# Substitutions in a minibinder against a lipocalin-like domain-containing protein

The target was a lipocalin-like domain-containing protein from Pseudomonadaceae.

Target sequence: MTDLENQLLGQWRKSTSPACAAKYASSLRFDANGLYSGTPEVPGGFTWWDSGTWHIESPGRVTLSTANDALVSYGYSLDADGLTFTDPSGCRFSYRREH

Starting binder sequence: NRVIELFLEAIRSDKPQSREYTRYAVESPEERDELIKIAKEHGLNVTEIKEGRAYVFTNKNGRNIAFLNQIMDEPDKWRIYLFQ

This is the structural model for those sequences.
């Protein structure tokens, strides 16, 4: 699982954001220490992904702690510098790696 | 207090870095302040983030011991994540 976890490390910028994904961060960073951070699209705005814990639950599934005190399992897929999540309601949204 | 005892055990742990954790409620702002005080007294690096709404406690080797986090919009409700 180390290779899968290493593939998520670093900085990501949201590339697709349907209305159902508005609550997820516009900019997202996964750190090797098991923490993530994110920012809303508007300064001072809202995101469930403001900061928390992350870990790979199984291939293609990542668990994040959310700002509203939940542990949520997300589906994800990687394709080159693209990262696509699927939330528990089936909402799909994507990020691009920033250098 | 059980959370404080578990935190002290985590501080003394000789395990490598893990991303897995056990999450516990922090029952009051006084308990949150006590956890921060204990971290400082034991020489952990205390990193404040989100303008004081979260803290990361790291040992001298760079291992995360704990993540202490306020629930959004609930200033008196906190969780501590003790890394295993």
């Amino acid at each position: 699982m180390t290779d899968l976890e290493n593939q998520l490390l670093g900085q990501w910028r949201k590339s697709t954001s349907p209305a159902c994904a508005a609550k997820y961060a516009s900019s997202l960073r996964f750190d090797a220490n098991g923490l993530y951070s994110g920012t809303p699209e508007v300064p001072g705005g809202f995101t469930w992904w403001d900061s928390g814990t992350w870990h790979i639950e199984s291939p293609g599934r990542v668990t994040l702690s959310t700002a509203n005190d939940a542990l949520v399992s997300y589906g994800y897929s990687l394709d080159a510098d693209g990262l696509t999540f699927t939330d528990p309601s089936g909402c799909r949204f994507s990020y691009r790696r920033e250098h | 207090n059980r959370v404080i005892e578990l935190f002290l055990e985590a501080i003394r742990s000789d395990k490598p870095q893990s991303r897995e954790y056990t999450r516990y409620a922090v029952e009051s702002p006084e308990e949150r302040d006590e956890l921060i005080k204990i971290a400082k007294e034991h020489g952990l690096n205390v990193t404040e983030i989100k303008e004081g709404r979260a803290y990361v406690f790291t040992n001298k080797n760079g291992r995360n011991i704990a993540f202490l986090n306020q629930i959004m919009d609930e200033p008196d409700k906190w969780r501590i994540y003790l890394f295993q």

All structures and changes in binding described here were computed rather than measured.

## 1. Mutant Y21L

Y21L was predicted to weaken binding greatly. In the first strand of the binder, Tyr21 had hydrogen-bonded to target Thr53 and lain against Thr53, His55 and Leu71. The leucine side chain cannot form such a bond, which may have mattered, but the mutant could not be placed reliably on the target. The starting design remained the parent sequence.

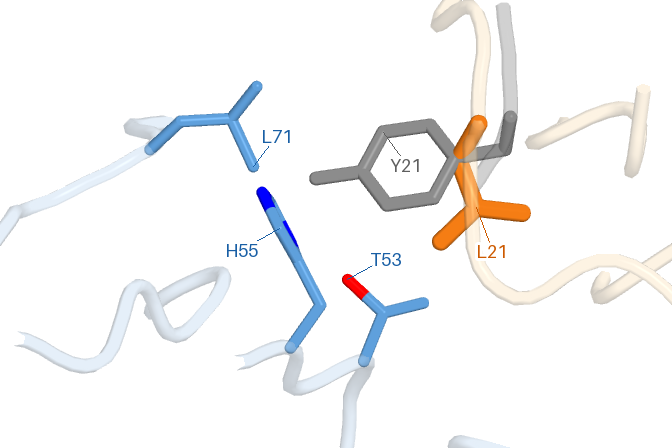
Y21L beside target Thr53, His55 and Leu71, with the old side chain in gray, the new one in orange and target residues in blue. Each close-up shows one of several predicted models, with close polar atoms joined by dashes; the text counts only contacts that most of the models share.

## 2. Mutant R19Y

The R19Y mutant was expected to bind far more weakly than the parent sequence. Arg19, in a binder loop, had formed a salt bridge with target Glu5 and a hydrogen bond to the Ala32 backbone, while also resting against Gly34 and Trp54. No dependable complex emerged with tyrosine, whose rigid, neutral ring presumably could not reproduce these polar contacts.

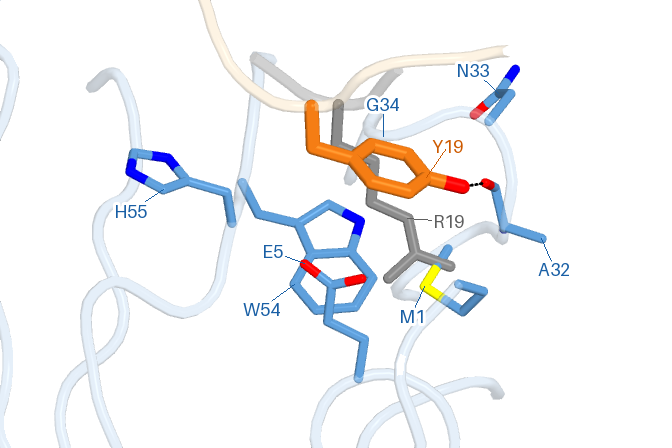
R19Y with nearby target residues, including Glu5, Ala32, Gly34 and Trp54.

## 3. Mutant F67T

The F67T mutant probably bound much less strongly, according to the prediction. Phe67, in the binder's fourth strand, had covered target Leu35 and Gly52. Glycine leaves the backbone exposed for a flat ring to lie on, and threonine was perhaps too small and polar to fill that space. The mutant's position on the target was uncertain.

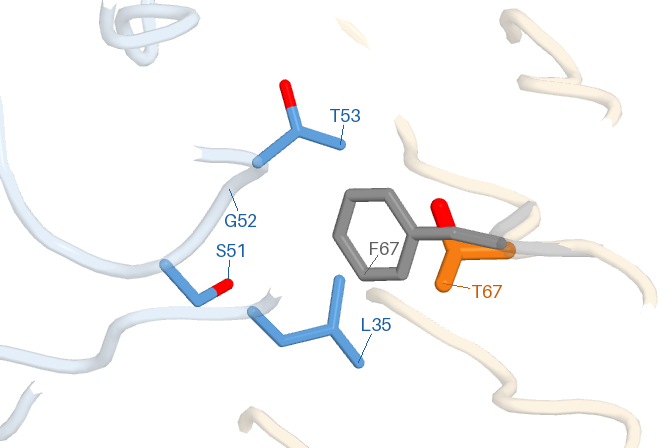
F67T, laid onto the parent's pose, with target Leu35, Ser51, Gly52 and Thr53.

## 4. Mutant R53E

As modelled, the R53E mutant bound the target worse. Arg53, in the third strand of the binder, had made a salt bridge with target Asp50. Glutamate would turn that attraction into repulsion, a plausible cause of the decline, although no trustworthy structure showed where the new side chain lay.

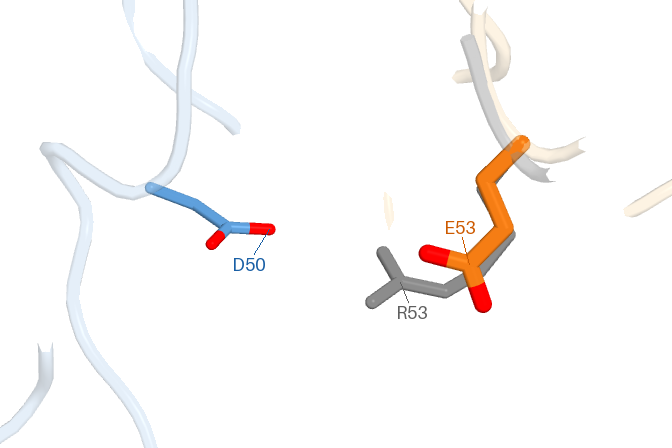
R53E with target Asp50.

## 5. Mutant R23V

What R23V produced was weaker predicted binding. Arg23, in the binder's first strand, had paired with the carboxylate of target Asp69 and leaned on Leu71. Valine suits a strand but is short and uncharged, so loss of the salt bridge probably contributed. The mutant's own contacts could not be established.

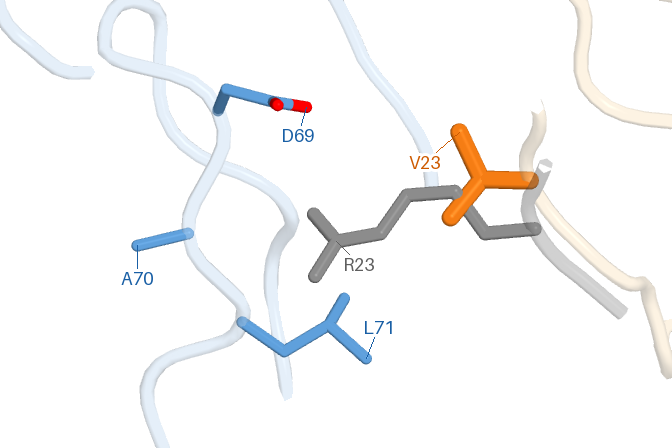
R23V with target Asp69, Ala70 and Leu71.

## 6. Mutant R23E

The expected effect of R23E was that binding became much weaker. Where binder Arg23 had formed a salt bridge with target Asp69 and touched Leu71, the substitution introduced a negative charge. No well-defined complex was obtained, but repulsion from Asp69 may have compounded the loss of the arginine.

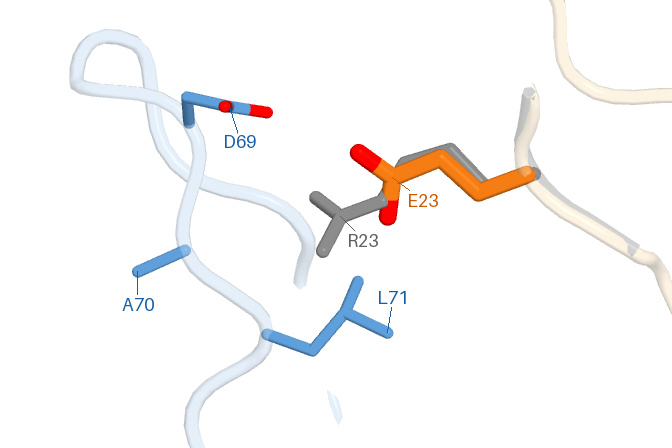
R23E, superposed on the parent's pose, with target Asp69, Ala70 and Leu71.

## 7. Mutant M72Q

M72Q weakened the computed binding. Met72, in a binder loop, had rested on target Phe46 and Ala67 and shared a backbone hydrogen bond with Ala67. Glutamine could in principle keep that bond, so its polar amide more likely made a poor partner for the nonpolar patch. The modelled arrangement was too uncertain to confirm this.

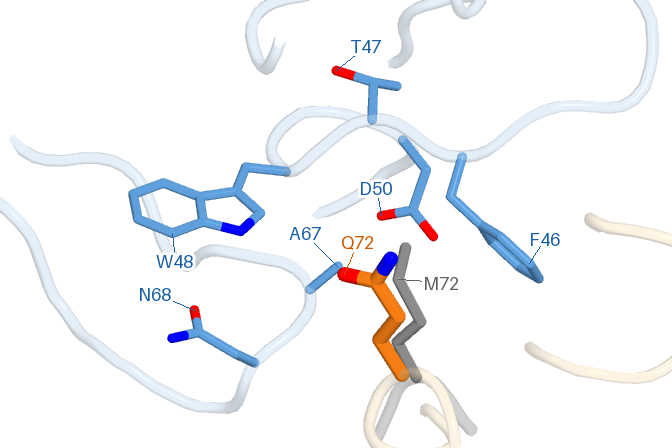
M72Q with surrounding target residues, including Phe46, Trp48 and Ala67.

## 8. Mutant F67N

Compared with the parent sequence, the F67N mutant was expected to bind far more weakly. It had no clear binding orientation, and it lacked the ring that had lain over target Leu35 and Gly52. Asparagine thus behaved like threonine, suggesting that this surface called for a large nonpolar side chain.

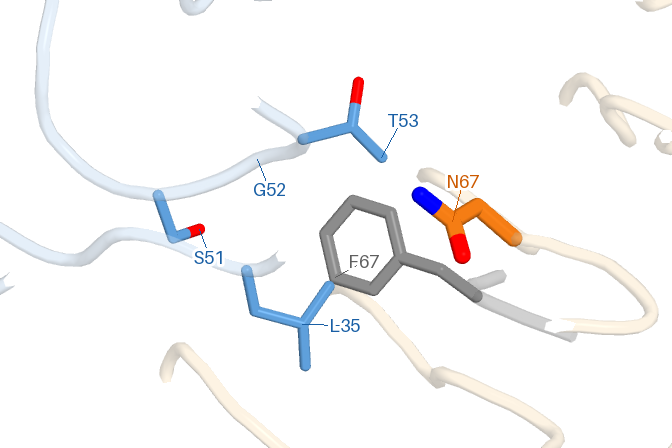
F67N with target Leu35, Ser51, Gly52 and Thr53.

## 9. Mutant Y81H

The prediction was that the Y81H mutant bound less strongly. Tyr81, in the binder's fifth strand, had sat against target Thr53 and Ser65. The smaller, more polar ring of histidine may have covered these residues less well, though its placement was unresolved.

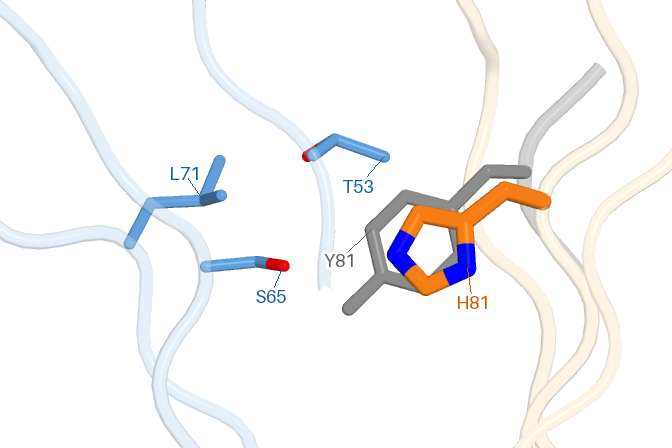
Y81H with target Thr53, Ser65 and Leu71.

## 10. Mutant R23N

The R23N mutant was modelled as binding the target far worse. Asparagine lacks the charge and reach with which binder Arg23 had engaged target Asp69 and Leu71, and no reliable complex resulted. Since this neutral residue also caused a large decline, repulsion alone could not explain the pattern at this position. Valine may have cost less because it is nonpolar and better suited to a strand.

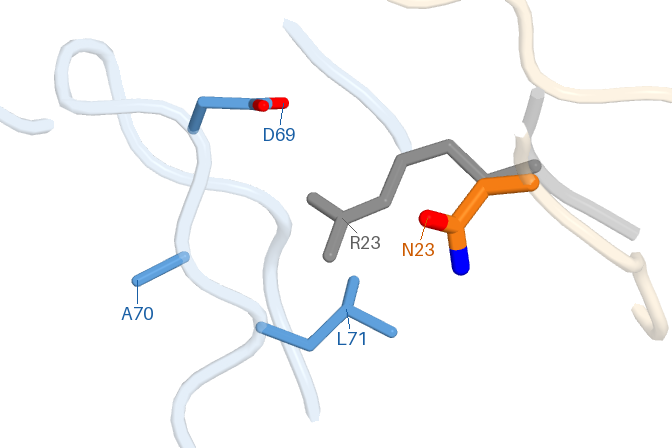
R23N with target Asp69, Ala70 and Leu71.

## 11. Mutant E31H

E31H produced tighter predicted binding. Position 31 lay in the binder's second helix, where neither glutamate nor histidine made lasting contact with the target. Elsewhere, binder Arg19 gained a contact with target His55, but the contacts offered no direct explanation for the improvement. The E31H mutant became the parent sequence.

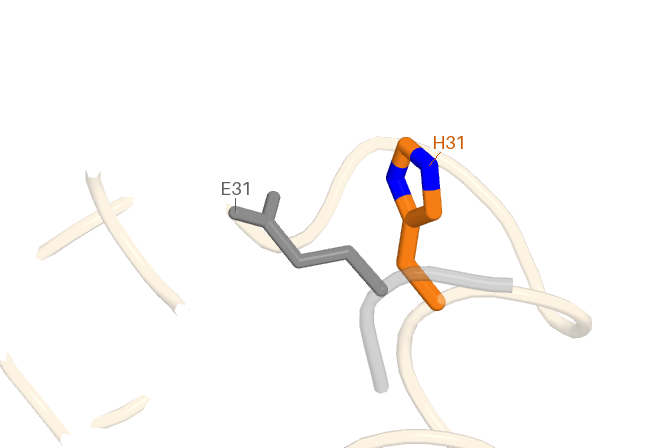
E31H, with no target residue close enough to be drawn.

## 12. Mutant R19W

The computed effect of R19W was that binding became much weaker. In the new parent, binder Arg19 had touched target Glu5, Gly34, Trp54 and His55, retaining its salt bridge to Glu5 and its hydrogen bond to the Ala32 backbone. The tryptophan mutant could not be positioned with any certainty. Bulk alone apparently did not replace a flexible, charged side chain.

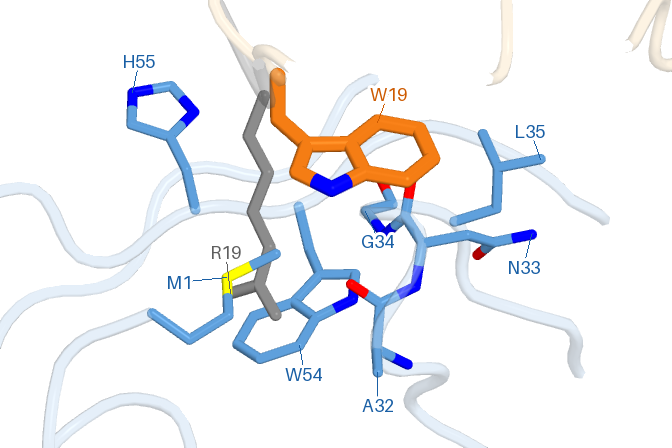
R19W, laid onto the parent's pose, with target residues including Ala32, Gly34, Trp54 and His55.

## 13. Mutant R19Y in the E31H background

R19Y was predicted to weaken binding greatly in this background too. Binder Tyr19 touched only target His55, having lost the arginine's bonds to Glu5 and Ala32 and its packing against Gly34 and Trp54. Binder Arg23, Met72 and Phe83 also parted from target Leu71, Phe46 and Thr53, respectively. These wider losses suggested that Arg19 helped to seat the whole binder.

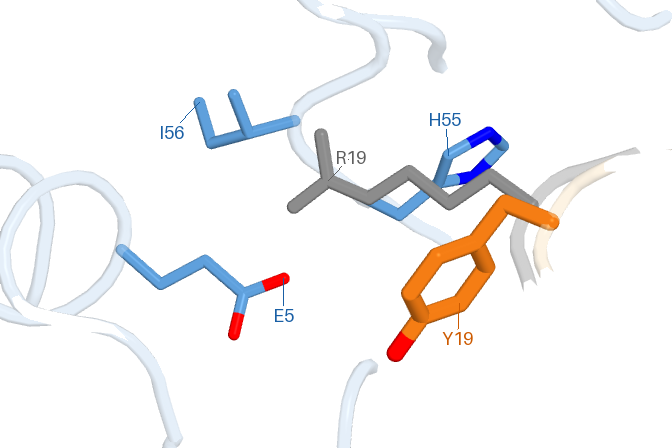
R19Y, with the old binder laid onto the new pose, near target Glu5, His55 and Ile56.

## 14. Mutant K50N

The K50N mutant was expected to bind about as tightly as the parent sequence. Lys50, in a binder loop, had lain against target Asp50, formed a salt bridge with it and hydrogen-bonded to the Gly38 backbone. Asn50 instead hydrogen-bonded to the side chain and backbone of Asp50, which seemingly compensated for the lost interactions. The substitution was not carried forward.

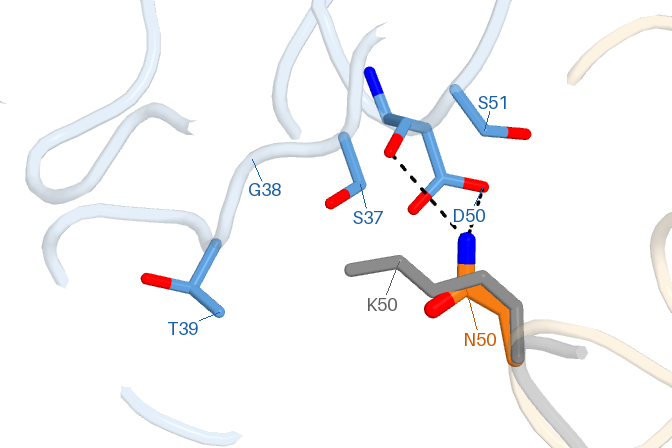
K50N with target Ser37, Gly38, Thr39, Asp50 and Ser51.

## 15. Mutant Y21T

The Y21T mutant probably bound more strongly, judging by the prediction. Binder Thr21 stayed against target Thr53, although the tyrosine's hydrogen bond to Thr53 and its contact with Leu71 were gone. Binder Glu20, Tyr81 and Phe83 gained contacts with target His55, Leu71 and Gly34, respectively, while binder Arg23 lost its contact with Leu71.

Neither the ring nor its hydrogen bond was therefore essential, at least alongside E31H, which the leucine mutant had lacked. A small, strand-favoring threonine may have let neighboring residues settle onto the target in a way that leucine did not. E31H/Y21T became the parent sequence.

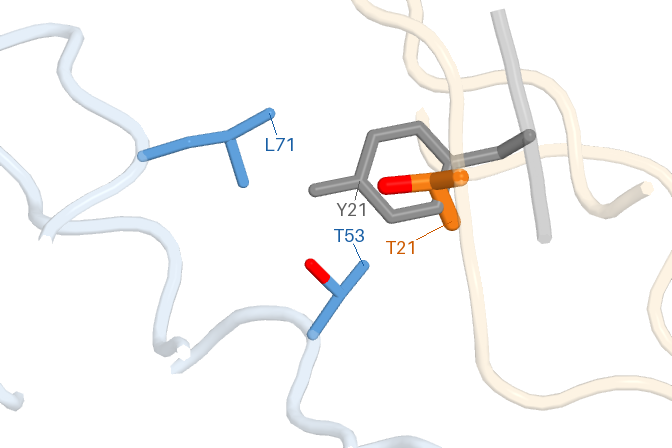
Y21T with target Thr53 and Leu71.

## 16. Mutant R19N

As modelled, the R19N mutant bound the target worse. In this parent, binder Arg19 had hydrogen-bonded to target Asn6 and to the backbones of Glu5 and Ala32, while lying along Ala32, Gly34, Trp54 and His55. Asn19 kept only the contacts with Gly34 and His55, and binder Phe83 no longer touched Gly34. Asparagine can donate hydrogen bonds, but it was presumably too short to reach the arginine's partners.

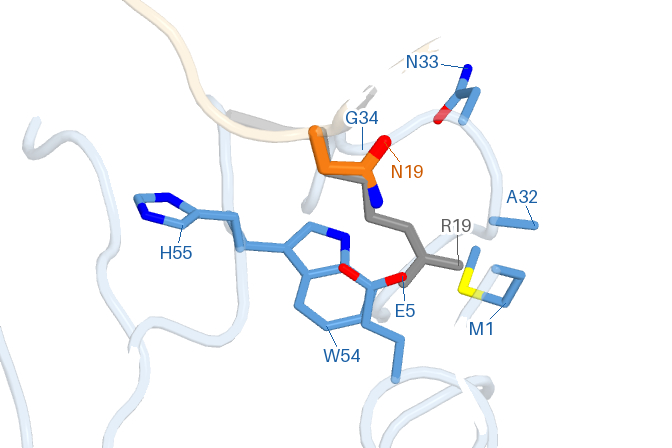
R19N with target residues including Glu5, Ala32, Gly34 and His55.

## 17. Mutant R19K

What R19K produced was much weaker predicted binding. Binder Lys19 preserved the packing against target Ala32, Gly34, Trp54 and His55, kept the bond to the Ala32 backbone and formed a salt bridge with Glu5. It lost the hydrogen bonds to Asn6 and the Glu5 backbone, and binder Phe83 again left target Gly34.

Positive charge thus seemed insufficient without arginine's flat guanidinium group, which can bond to several acceptors at once. The contacts did not explain why lysine fared worse than asparagine.

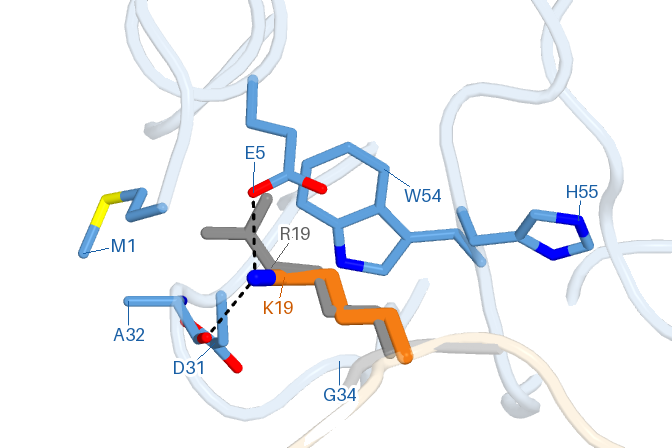
R19K with target residues including Glu5, Ala32, Trp54 and His55.

## 18. Mutant R19A

The expected effect of R19A was that binding became far weaker. Alanine removed nearly all of the binder side chain that had reached target Glu5, Asn6 and Ala32 and lain against Trp54 and His55. No convincing complex was obtained, consistent with an anchoring role for Arg19.

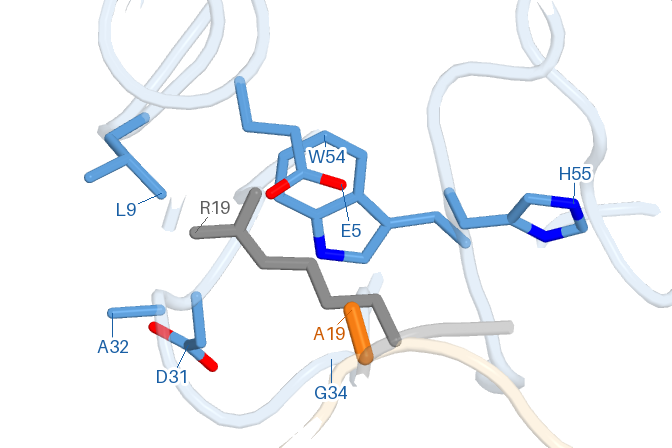
R19A with target residues including Glu5, Leu9, Ala32 and Trp54.

## 19. Mutant Q70F

Q70F was predicted to improve binding. In the binder's fourth strand, Gln70 had only grazed target Ala67, and Phe70 did no more. Binder Lys50, however, gained hydrogen bonds to target Ser37 and to the backbones of Gly38 and Asp50 while giving up its bond to Ser51. Binder Tyr81 lost contact with target Leu71. The benefit was therefore probably indirect, perhaps arising from a steadier strand or a small shift in how the binder sat. The substitution was retained.

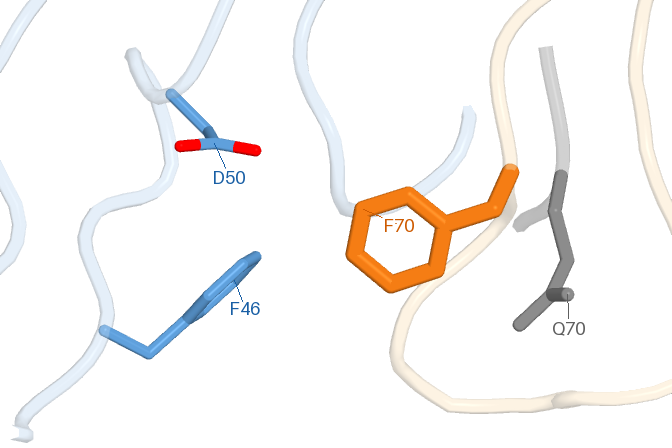
Q70F with target Phe46 and Asp50.

## The resulting design and the target's preferences

The best design overall was Y21T/E31H/Q70F, which was predicted to bind far better than the starting design and had a confidently modelled interface.

Final binder sequence: NRVIELFLEAIRSDKPQSRETTRYAVESPEHRDELIKIAKEHGLNVTEIKEGRAYVFTNKNGRNIAFLNFIMDEPDKWRIYLFQ

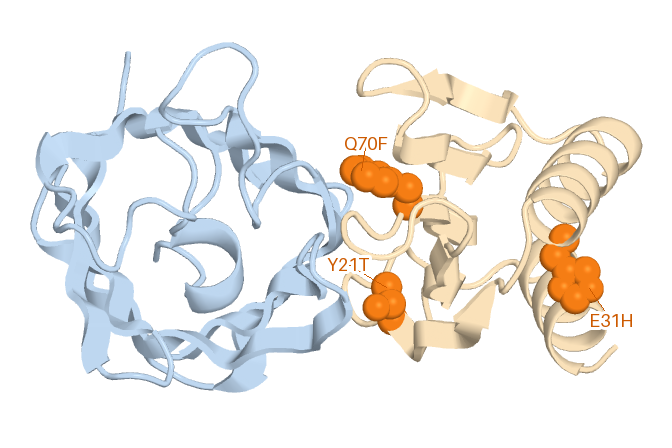
The whole final complex, with the target in pale blue, the binder in pale orange and the side chains changed by Y21T/E31H/Q70F as orange spheres.

The predictions most consistently favored arginine at binder position 19, where it hydrogen-bonded to target Glu5, Asn6 and Ala32 and lay along Gly34, Trp54 and His55. They also favored positive side chains opposite the target's aspartates, with binder Arg23 facing Asp69 and Arg53 facing Asp50. Binder Arg79 and Lys50 joined these respective salt bridges, although the former was never varied and the latter could give way to a hydrogen-bonding asparagine with little change.

For packing, the predictions favored a large nonpolar ring at binder position 67 over target Leu35 and Gly52, methionine at 72 against Phe46, and tyrosine at 81 against Thr53 and Ser65. At position 21, also facing target Thr53, compact threonine was preferred to tyrosine. Binder His31 and Phe70 were favored despite making little or no contact with the target.

The predictions argued against every replacement tried for binder Arg19, even lysine, and against removing the positive charge at position 23 or reversing it at 23 or 53. They likewise disfavored leucine at 21, small polar residues at 67, glutamine at 72 and histidine at 81.